# Designing a minibinder against an Armatimonas Uma2 family endonuclease

Target sequence: MMTKPRTKLWTREEARFLQHSGLLDDGQYELVEGELLRKMPKNPAHVTATRQTNHWAVEHFGESFVRAQDPLILDLFNEPEPDVAITKDSEDAYLELHPTATEVHLVVEISDSTLEYDLTRKASLYARAGVAEYWVLDLPNRRLHVHLDPSEAGYGRILTLAESQTIAPLAHADATVLVSTLLP

Starting binder sequence: NEIEIITIEDLVKRLKKLIKKAQKEIDDNEDDEDAEEALEELLKFVRRFKKIVEKDPDDEEEEEEEE

Backbone model:
Amino acid sequence: MMTKPRTKLWTREEARFLQHSGLLDDGQYELVEGELLRKMPKNPAHVTATRQTNHWAVEHFGESFVRAQDPLILDLFNEPEPDVAITKDSEDAYLELHPTATEVHLVVEISDSTLEYDLTRKASLYARAGVAEYWVLDLPNRRLHVHLDPSEAGYGRILTLAESQTIAPLAHADATVLVSTLLP
Amino acid sequence: NEIEIITIEDLVKRLKKLIKKAQKEIDDNEDDEDAEEALEELLKFVRRFKKIVEKDPDDEEEEEEEE
């Protein structure tokens, strides 16, 4: 390859510079593996599922502990913006710096066109970063993929739940949710 | 179903549009100090952007042989 011998890997600081200068619109991208990924336009199904998931999360964890499509710091080259994240501390803890991987109980990605990416590359990324629990709400197949036991090799345990099944996150055993209530 | 990556080429295209807009503001507003100051700030930004994009993690001056 002669035109570009090395791929530029953007750091979090460089992405912030582009954002503050107006070259990147806030909320239109996420930084993953040093690449600036454009966020897909949201269709009605995704919007509905996001609202339902947020409602459940707020009901059980409190509004101050639920972030929607906000940055999560994984490392120098990784700052994704998961659809829903439940933090271990209230929003006052993050006035100066976004939460890190070990400062969240749960990350939820709501997947339509990005399902394979969320189940492979993002799952690996979150696991290596130490995100304790990772959910992928699978809109096409109407399932919930629950990832547990993070390690450098990936998540050690993955459960796939049908829409008729229930689950609660490890951080809150009483926060039981019926999968179908998260789906549009 | 494809993941879309924002490339350096995309950013350069947007930057060129910003420069063109700033030049038009100067042309349309003869001697407007605010427009000229905005262009100066944009040019400072362009220089920093180029440094970021052209920065080689490795030392560039001794890589004549591809080490």

The target was a Uma2 family endonuclease from Armatimonas, or possibly one domain of it. The 67-residue binder met it in two adjoining areas. Its N-terminal loop ran along the target strand from Glu35 to Arg38, while its two helices covered a largely hydrophobic patch formed by target Trp10, Phe17, Leu18, Leu23 and Leu24.

All structures and binding outcomes here were computed, and none was tested by experiment. Each candidate carried changes to the current lead, the best binder up to that point, and was compared with it.

## 1. D56Y

Binder Asp56, in the loop after the second helix, had no lasting contact with the target. D56Y had an essentially neutral influence on predicted binding and was not kept. The tyrosine reached target Arg6 and Lys8, but these contacts brought no evident advantage.

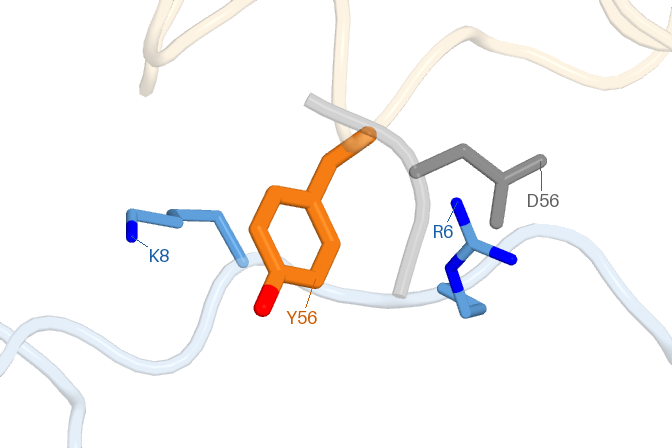
D56Y near target Arg6 and Lys8, with the old binder overlaid on the new pose; the old side chain is gray, the new one orange and target residues blue. The close-ups each come from a single predicted structure, whose polar contacts are dashed; only those that persist from model to model count as bonds in the text.

## 2. F45D

Binder Phe45, in the second helix, lay against target Phe17, Ser21 and Leu23. Following F45D, the binder was predicted to bind more strongly and became the current lead. Aspartate still touched Phe17 and Ser21 but not Leu23. Binder Phe49 gained contact with target Phe17, while binder Arg14 lost its salt bridge to target Asp25. Removing one bulky ring may have let its neighbor settle better.

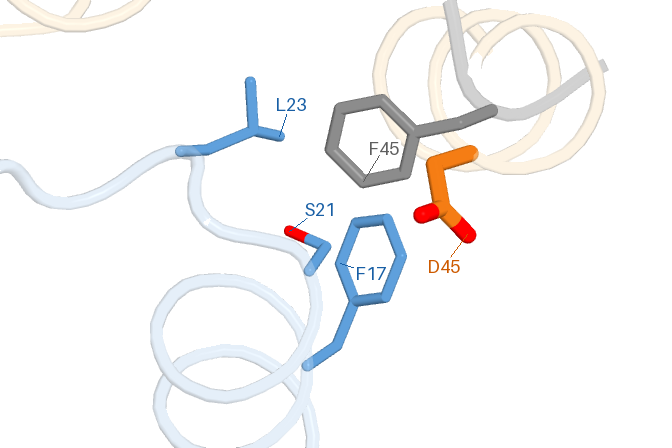
F45D beside target Phe17, Ser21 and Leu23.

## 3. E4L and I5K

In the N-terminal loop, binder Glu4 held target Arg38 by a backbone hydrogen bond and a salt bridge, and binder Ile5 rested on target Glu35 and Leu37. With E4L and I5K, the binder was predicted to hold the target far less firmly, and the pair was dropped. No reliable bound arrangement emerged, so the loss could not be traced to particular contacts or to either change.

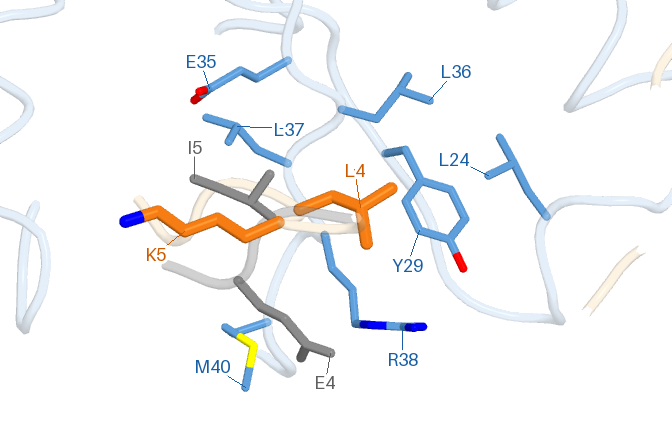
E4L and I5K overlaid on the earlier pose, beside target Glu35, Leu36, Leu37 and Arg38.

## 4. I5R

I5R replaced the binder isoleucine that touched target Glu35 and Leu37. Against the current lead, this candidate ranked lower for predicted binding and was set aside. Arginine formed a salt bridge with Glu35 but approached the like charge of target Arg121. Binder Glu4 lost its salt bridge, and binder Ile6 lost packing against target Leu36 and Arg38. Repulsion and disturbed neighbors probably outweighed the new ion pair.

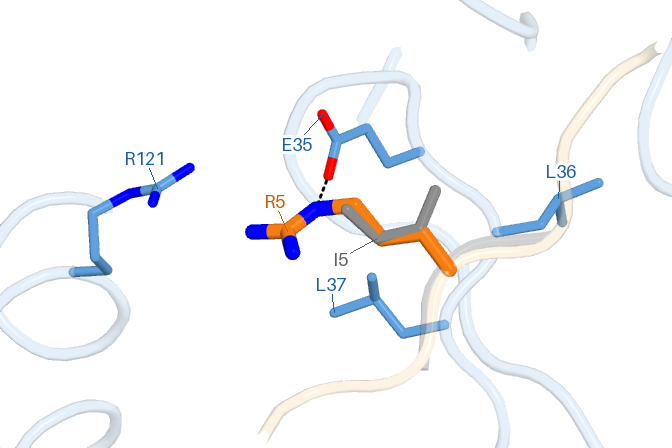
I5R among target Glu35, Leu36, Leu37 and Arg121.

## 5. N1S and D56Y

Binder Asn1 touched target Ser113 and made a backbone hydrogen bond to it, whereas binder Asp56 had no steady partner. Introduced together, N1S and D56Y tightened predicted binding, and both were carried forward. The serine only grazed Ser113, the tyrosine lay along target Arg6, Thr7 and Lys8, and binder Leu11 gained contact with target Leu24. The added packing may have helped, but D56Y alone had been neutral in the starting design, and neither change could take sole credit.

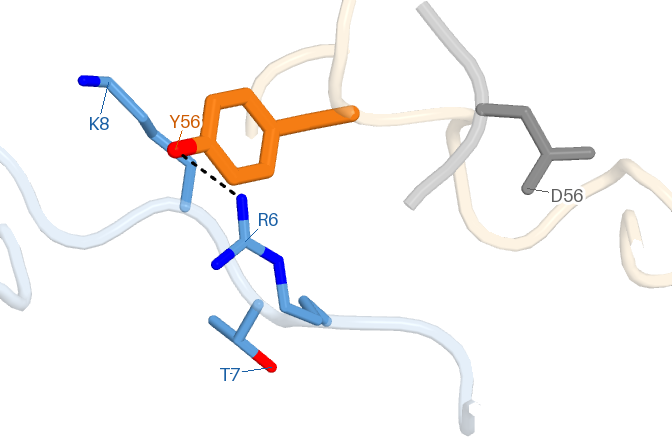
D56Y near target Arg6, Thr7 and Lys8, with the old binder overlaid on the new pose.

## 6. F49L and E62D

Binder Phe49, in the second helix, contacted target Phe17, Leu18 and Leu23, while Glu62 in the binder's tail had no stable contact. F49L with E62D strongly disfavored predicted binding, and the lead stood. Leucine reached only Phe17, and binder Leu11 lost target Leu24. Since position 62 remained unengaged, poorer filling of the hydrophobic patch was the likelier cause, though it was not tested alone.

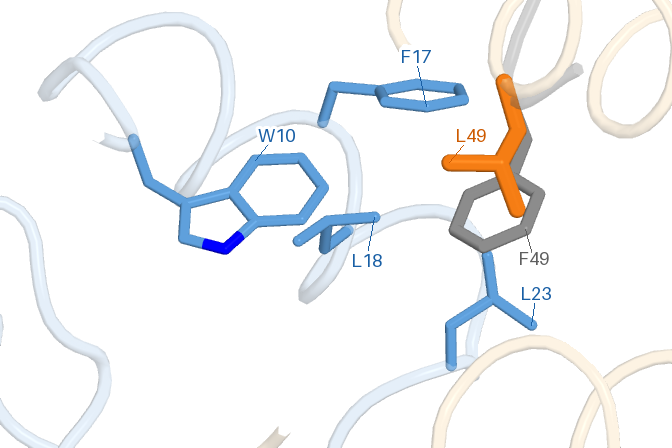
F49L among target Trp10, Phe17, Leu18 and Leu23.

## 7. I3Y and E4L

Binder Ile3 sat against target Leu37, Thr114 and Tyr117, and binder Glu4 paired with target Arg38. After I3Y and E4L, the binder was expected to bind more weakly, and neither was kept. Tyrosine added hydrogen bonds to target Glu30 and Lys122, and binder Glu2 and Leu4 met target Met40. However, leucine kept only the backbone bond to Arg38, and binder Leu11 lost target Leu24. The new contacts apparently did not repay these losses.

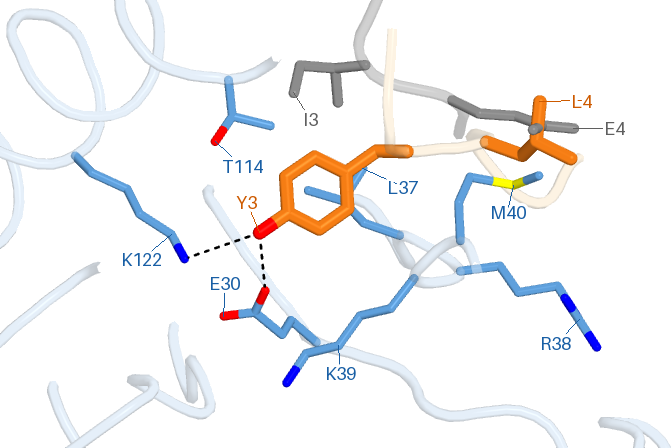
I3Y and E4L near target Glu30, Leu37, Arg38, Met40 and Lys122.

## 8. I3Y and V53T

I3Y again replaced the isoleucine beside target Leu37, Thr114 and Tyr117, while V53T altered a second-helix valine that brushed target Trp10. The modelled binder held the target about as firmly, leaving the lead unchanged. Tyrosine again bonded to target Glu30 and Lys122, threonine still brushed Trp10, and binder Leu11 lost target Leu24. Tolerance of I3Y here pointed toward E4L as the liability in candidate 7.

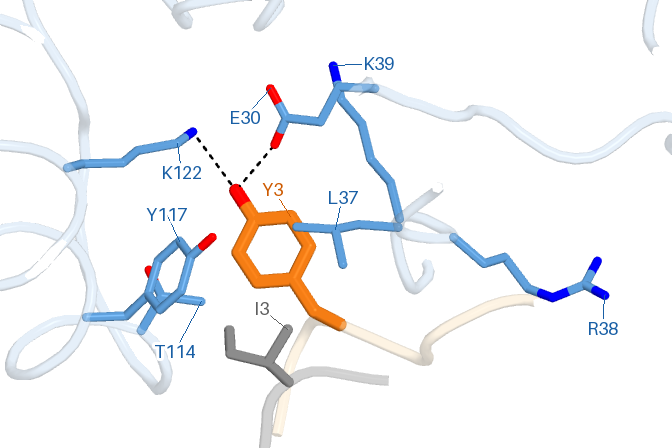
I3Y among target Glu30, Leu37, Thr114, Tyr117 and Lys122.

## 9. E4R

E4R reversed the charge of the binder residue paired with target Arg38. The candidate ranked below the current lead for predicted binding and was dropped. The backbone bond and packing survived, but the salt bridge disappeared, as did the contact of binder Leu11 with target Leu24. This single change suggested that an opposite charge facing Arg38 mattered in its own right.

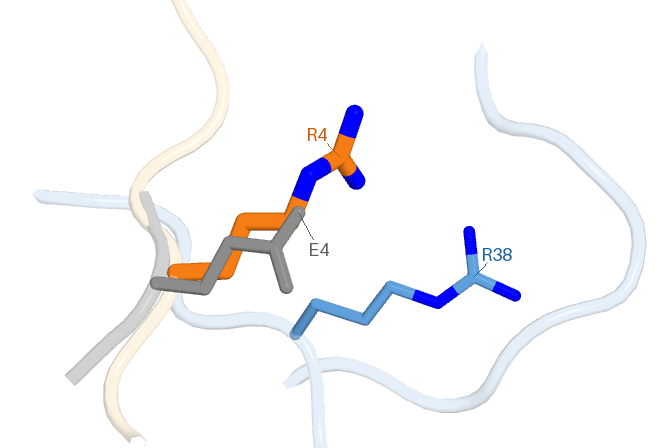
E4R beside target Arg38.

## 10. E66V

Glu66, near the binder's C-terminus, made no persistent target contact. E66V roughly preserved predicted binding and was not adopted. Valine likewise found no partner, consistent with a position outside the interface.

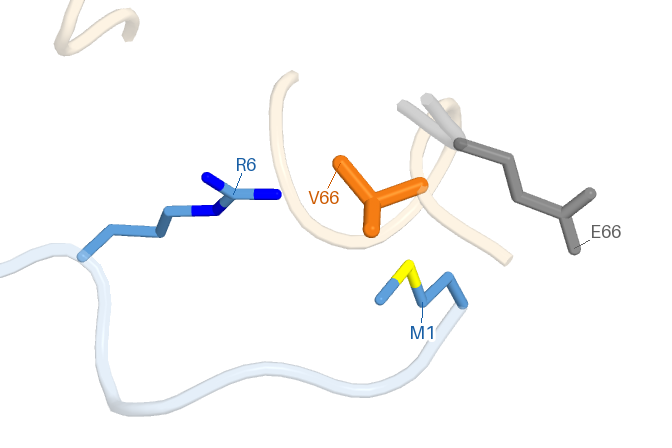
E66V with target Met1 and Arg6, the old binder overlaid on the new pose.

## 11. E64N

Glu64, also in the binder's tail, touched target Pro5. E64N had little influence on computed binding, and the lead remained. Asparagine gave up that contact, which had presumably contributed little.

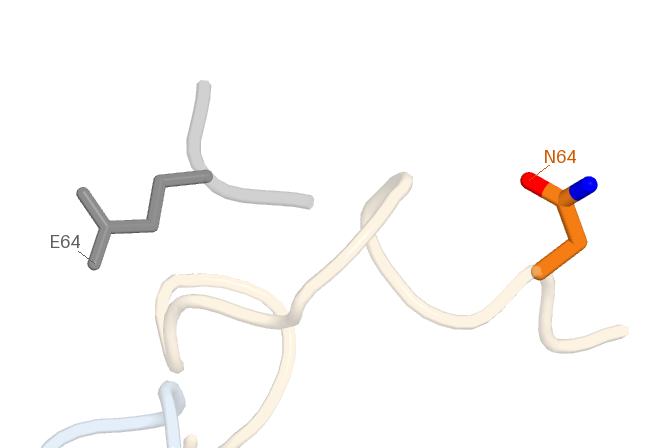
E64N with the old binder overlaid on the new pose and no target residue near enough to draw.

## 12. I6W

Binder Ile6 nestled among target Leu24, Leu36 and Arg38 and shared a backbone hydrogen bond with Leu36. Following I6W, predicted binding was far weaker, and the change was discarded. The binder could not be placed with confidence. The large indole ring plausibly did not fit where the two backbones had to approach closely.

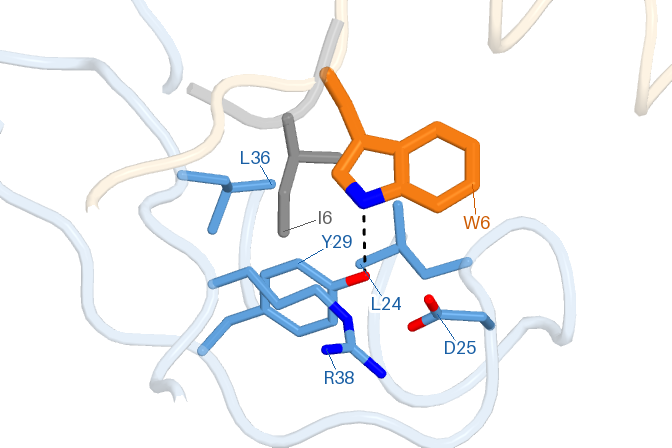
I6W among target Leu24, Asp25, Tyr29, Leu36 and Arg38.

## 13. D45N and I52V

In the second helix, binder Asp45 touched target Phe17 and Ser21, and binder Ile52 touched target Trp10, Glu14 and Phe17. With D45N and I52V, the predicted hold was much less firm, and the lead stood. No trustworthy pose was obtained. Losing a charge, losing a methyl group from the hydrophobic contact, or both could have been responsible.

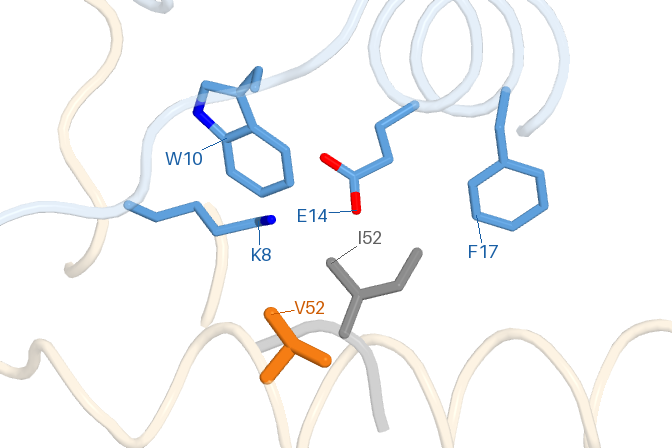
I52V near target Lys8, Trp10, Glu14 and Phe17.

## 14. E2G

Binder Glu2, in the N-terminal loop, had no regular target partner. The E2G candidate ranked about level with the current lead for predicted binding and was not retained. Glycine only skimmed target Met40, Ser113 and Thr114, and the glutamate side chain appeared dispensable.

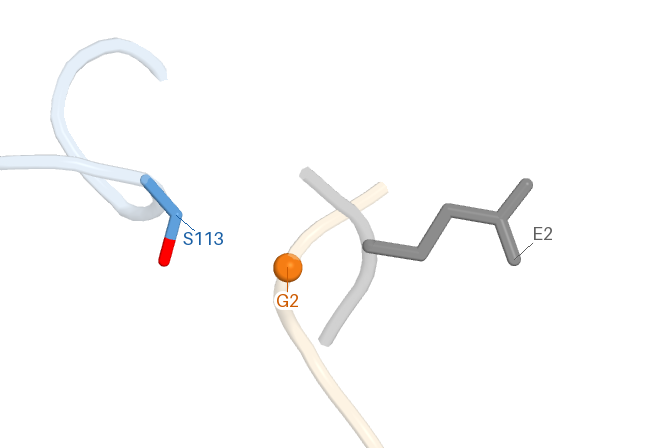
E2G near target Ser113.

## 15. I3Y and I5R

Binder Ile3 contacted target Leu37, Thr114 and Tyr117, while binder Ile5 rested on target Glu35. Together, I3Y and I5R greatly loosened predicted binding and were rejected. Arginine paired with Glu35, but tyrosine lost Thr114 and made none of its earlier hydrogen bonds. Binder Ile6, Leu11 and Ile52 lost packing with target Arg38, Leu24 and Trp10, respectively. As in candidate 4, the new salt bridge seemed to come at the expense of the wider fit.

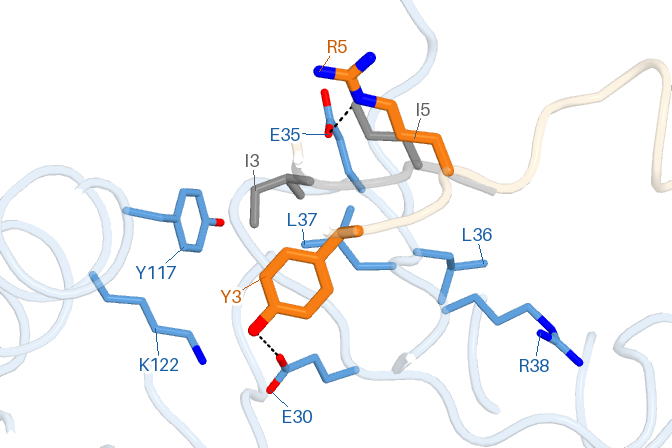
I3Y and I5R near target Glu35, Leu37, Arg38 and Tyr117.

## 16. E4L and D45N

Binder Glu4 paired with target Arg38, and binder Asp45 lay against target Phe17 and Ser21. E4L with D45N heavily disfavored modelled binding, and neither was kept. Both new residues retained those neighbors, and binder Ile8 gained contact with target Trp10, but the Arg38 salt bridge was gone. That loss probably contributed, although the contacts did not explain the size of the decline.

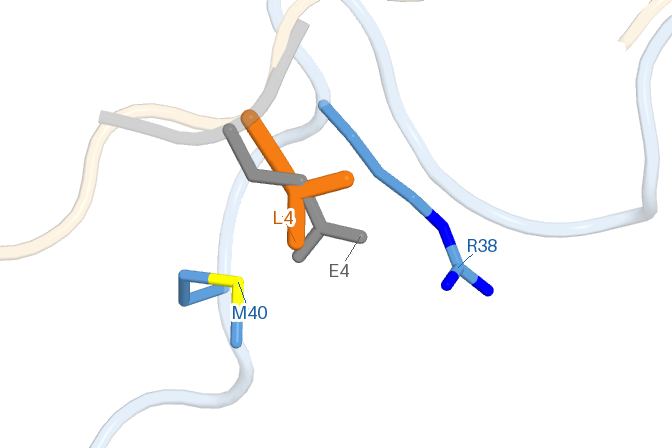
E4L beside target Arg38 and Met40.

## 17. I6L and D45S

Binder Ile6 contacted target Leu24, Leu36 and Arg38, and binder Asp45 contacted target Phe17 and Ser21. After I6L and D45S, the binder was predicted to bind about as strongly as before, so the lead stayed. Leucine kept the backbone bond and touched target Tyr29 and Leu36, while serine hydrogen-bonded to Ser21. Binder Arg14 switched hydrogen-bond partners, and binder Leu11 and Phe49 each lost some packing. Gains and losses may have balanced.

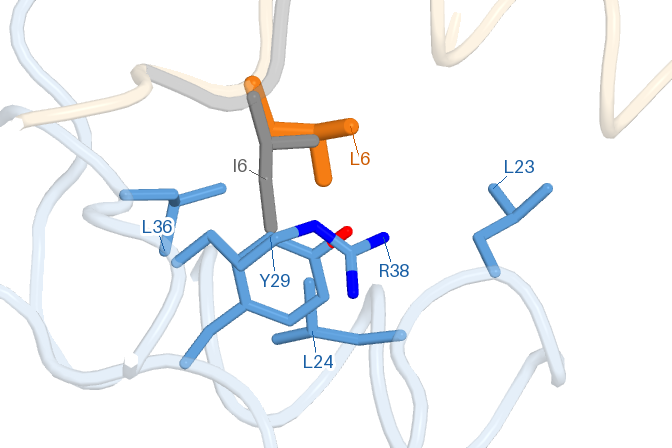
I6L among target Leu23, Leu24, Tyr29, Leu36 and Arg38.

## 18. V53A and Y56H

Binder Val53 lightly touched target Trp10, and binder Tyr56 lay along target Arg6, Thr7 and Lys8. With V53A and Y56H, the binder was predicted to hold the target far less firmly, and both were dropped. Histidine hydrogen-bonded to the Arg6 backbone but lost Thr7 and Lys8. Alanine grazed Lys8 and Trp10, and binder Leu11 lost target Leu24. Reduced packing was a plausible cause, though the two changes were not separated.

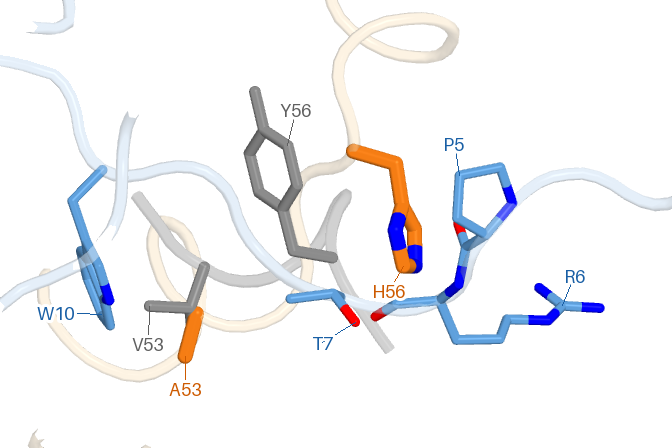
Y56H and V53A near target Pro5, Arg6, Thr7 and Trp10, with the old binder overlaid on the new pose.

## The resulting design

The best design was candidate 5, which carried N1S, F45D and D56Y. It ranked far above the start for predicted binding, and its interface was modelled with confidence.

Final binder sequence: SEIEIITIEDLVKRLKKLIKKAQKEIDDNEDDEDAEEALEELLKDVRRFKKIVEKYPDDEEEEEEEE

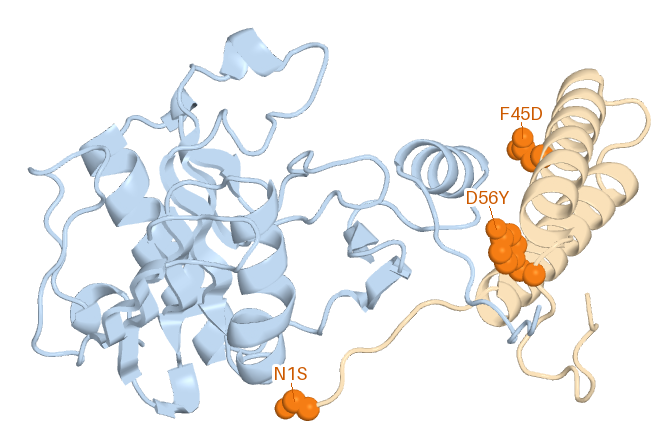
The whole final complex, with the target pale blue, the binder pale orange and side chains that differ from the start as orange spheres.

## What this target wants from a binder

Along the target strand, the predictions favored backbone pairing through binder positions 4 and 6, an acidic side chain at 4 facing target Arg38, and isoleucine at 3, 5 and 6. Tyrosine at 3 and leucine at 6 were each tolerated in one combination. Every candidate that removed the acid at 4, placed a positive charge at 5 or put tryptophan at 6 fared worse.

Over the hydrophobic patch, the favored design used binder Leu11, Leu15, Phe49 and Ile52, and both candidates that trimmed position 49 or 52 declined sharply, each alongside a second change. At 45, aspartate was preferred to phenylalanine, serine was tolerated with I6L, and asparagine appeared only in much poorer pairs. Tyrosine at 56, against the target's N-terminal loop, was favored in company with serine at 1, while changes at 2, 64 and 66 mattered little. Overall, the predictions favored preserving the hydrophobic packing and the salt bridge to target Arg38 over adding polar contacts at their expense.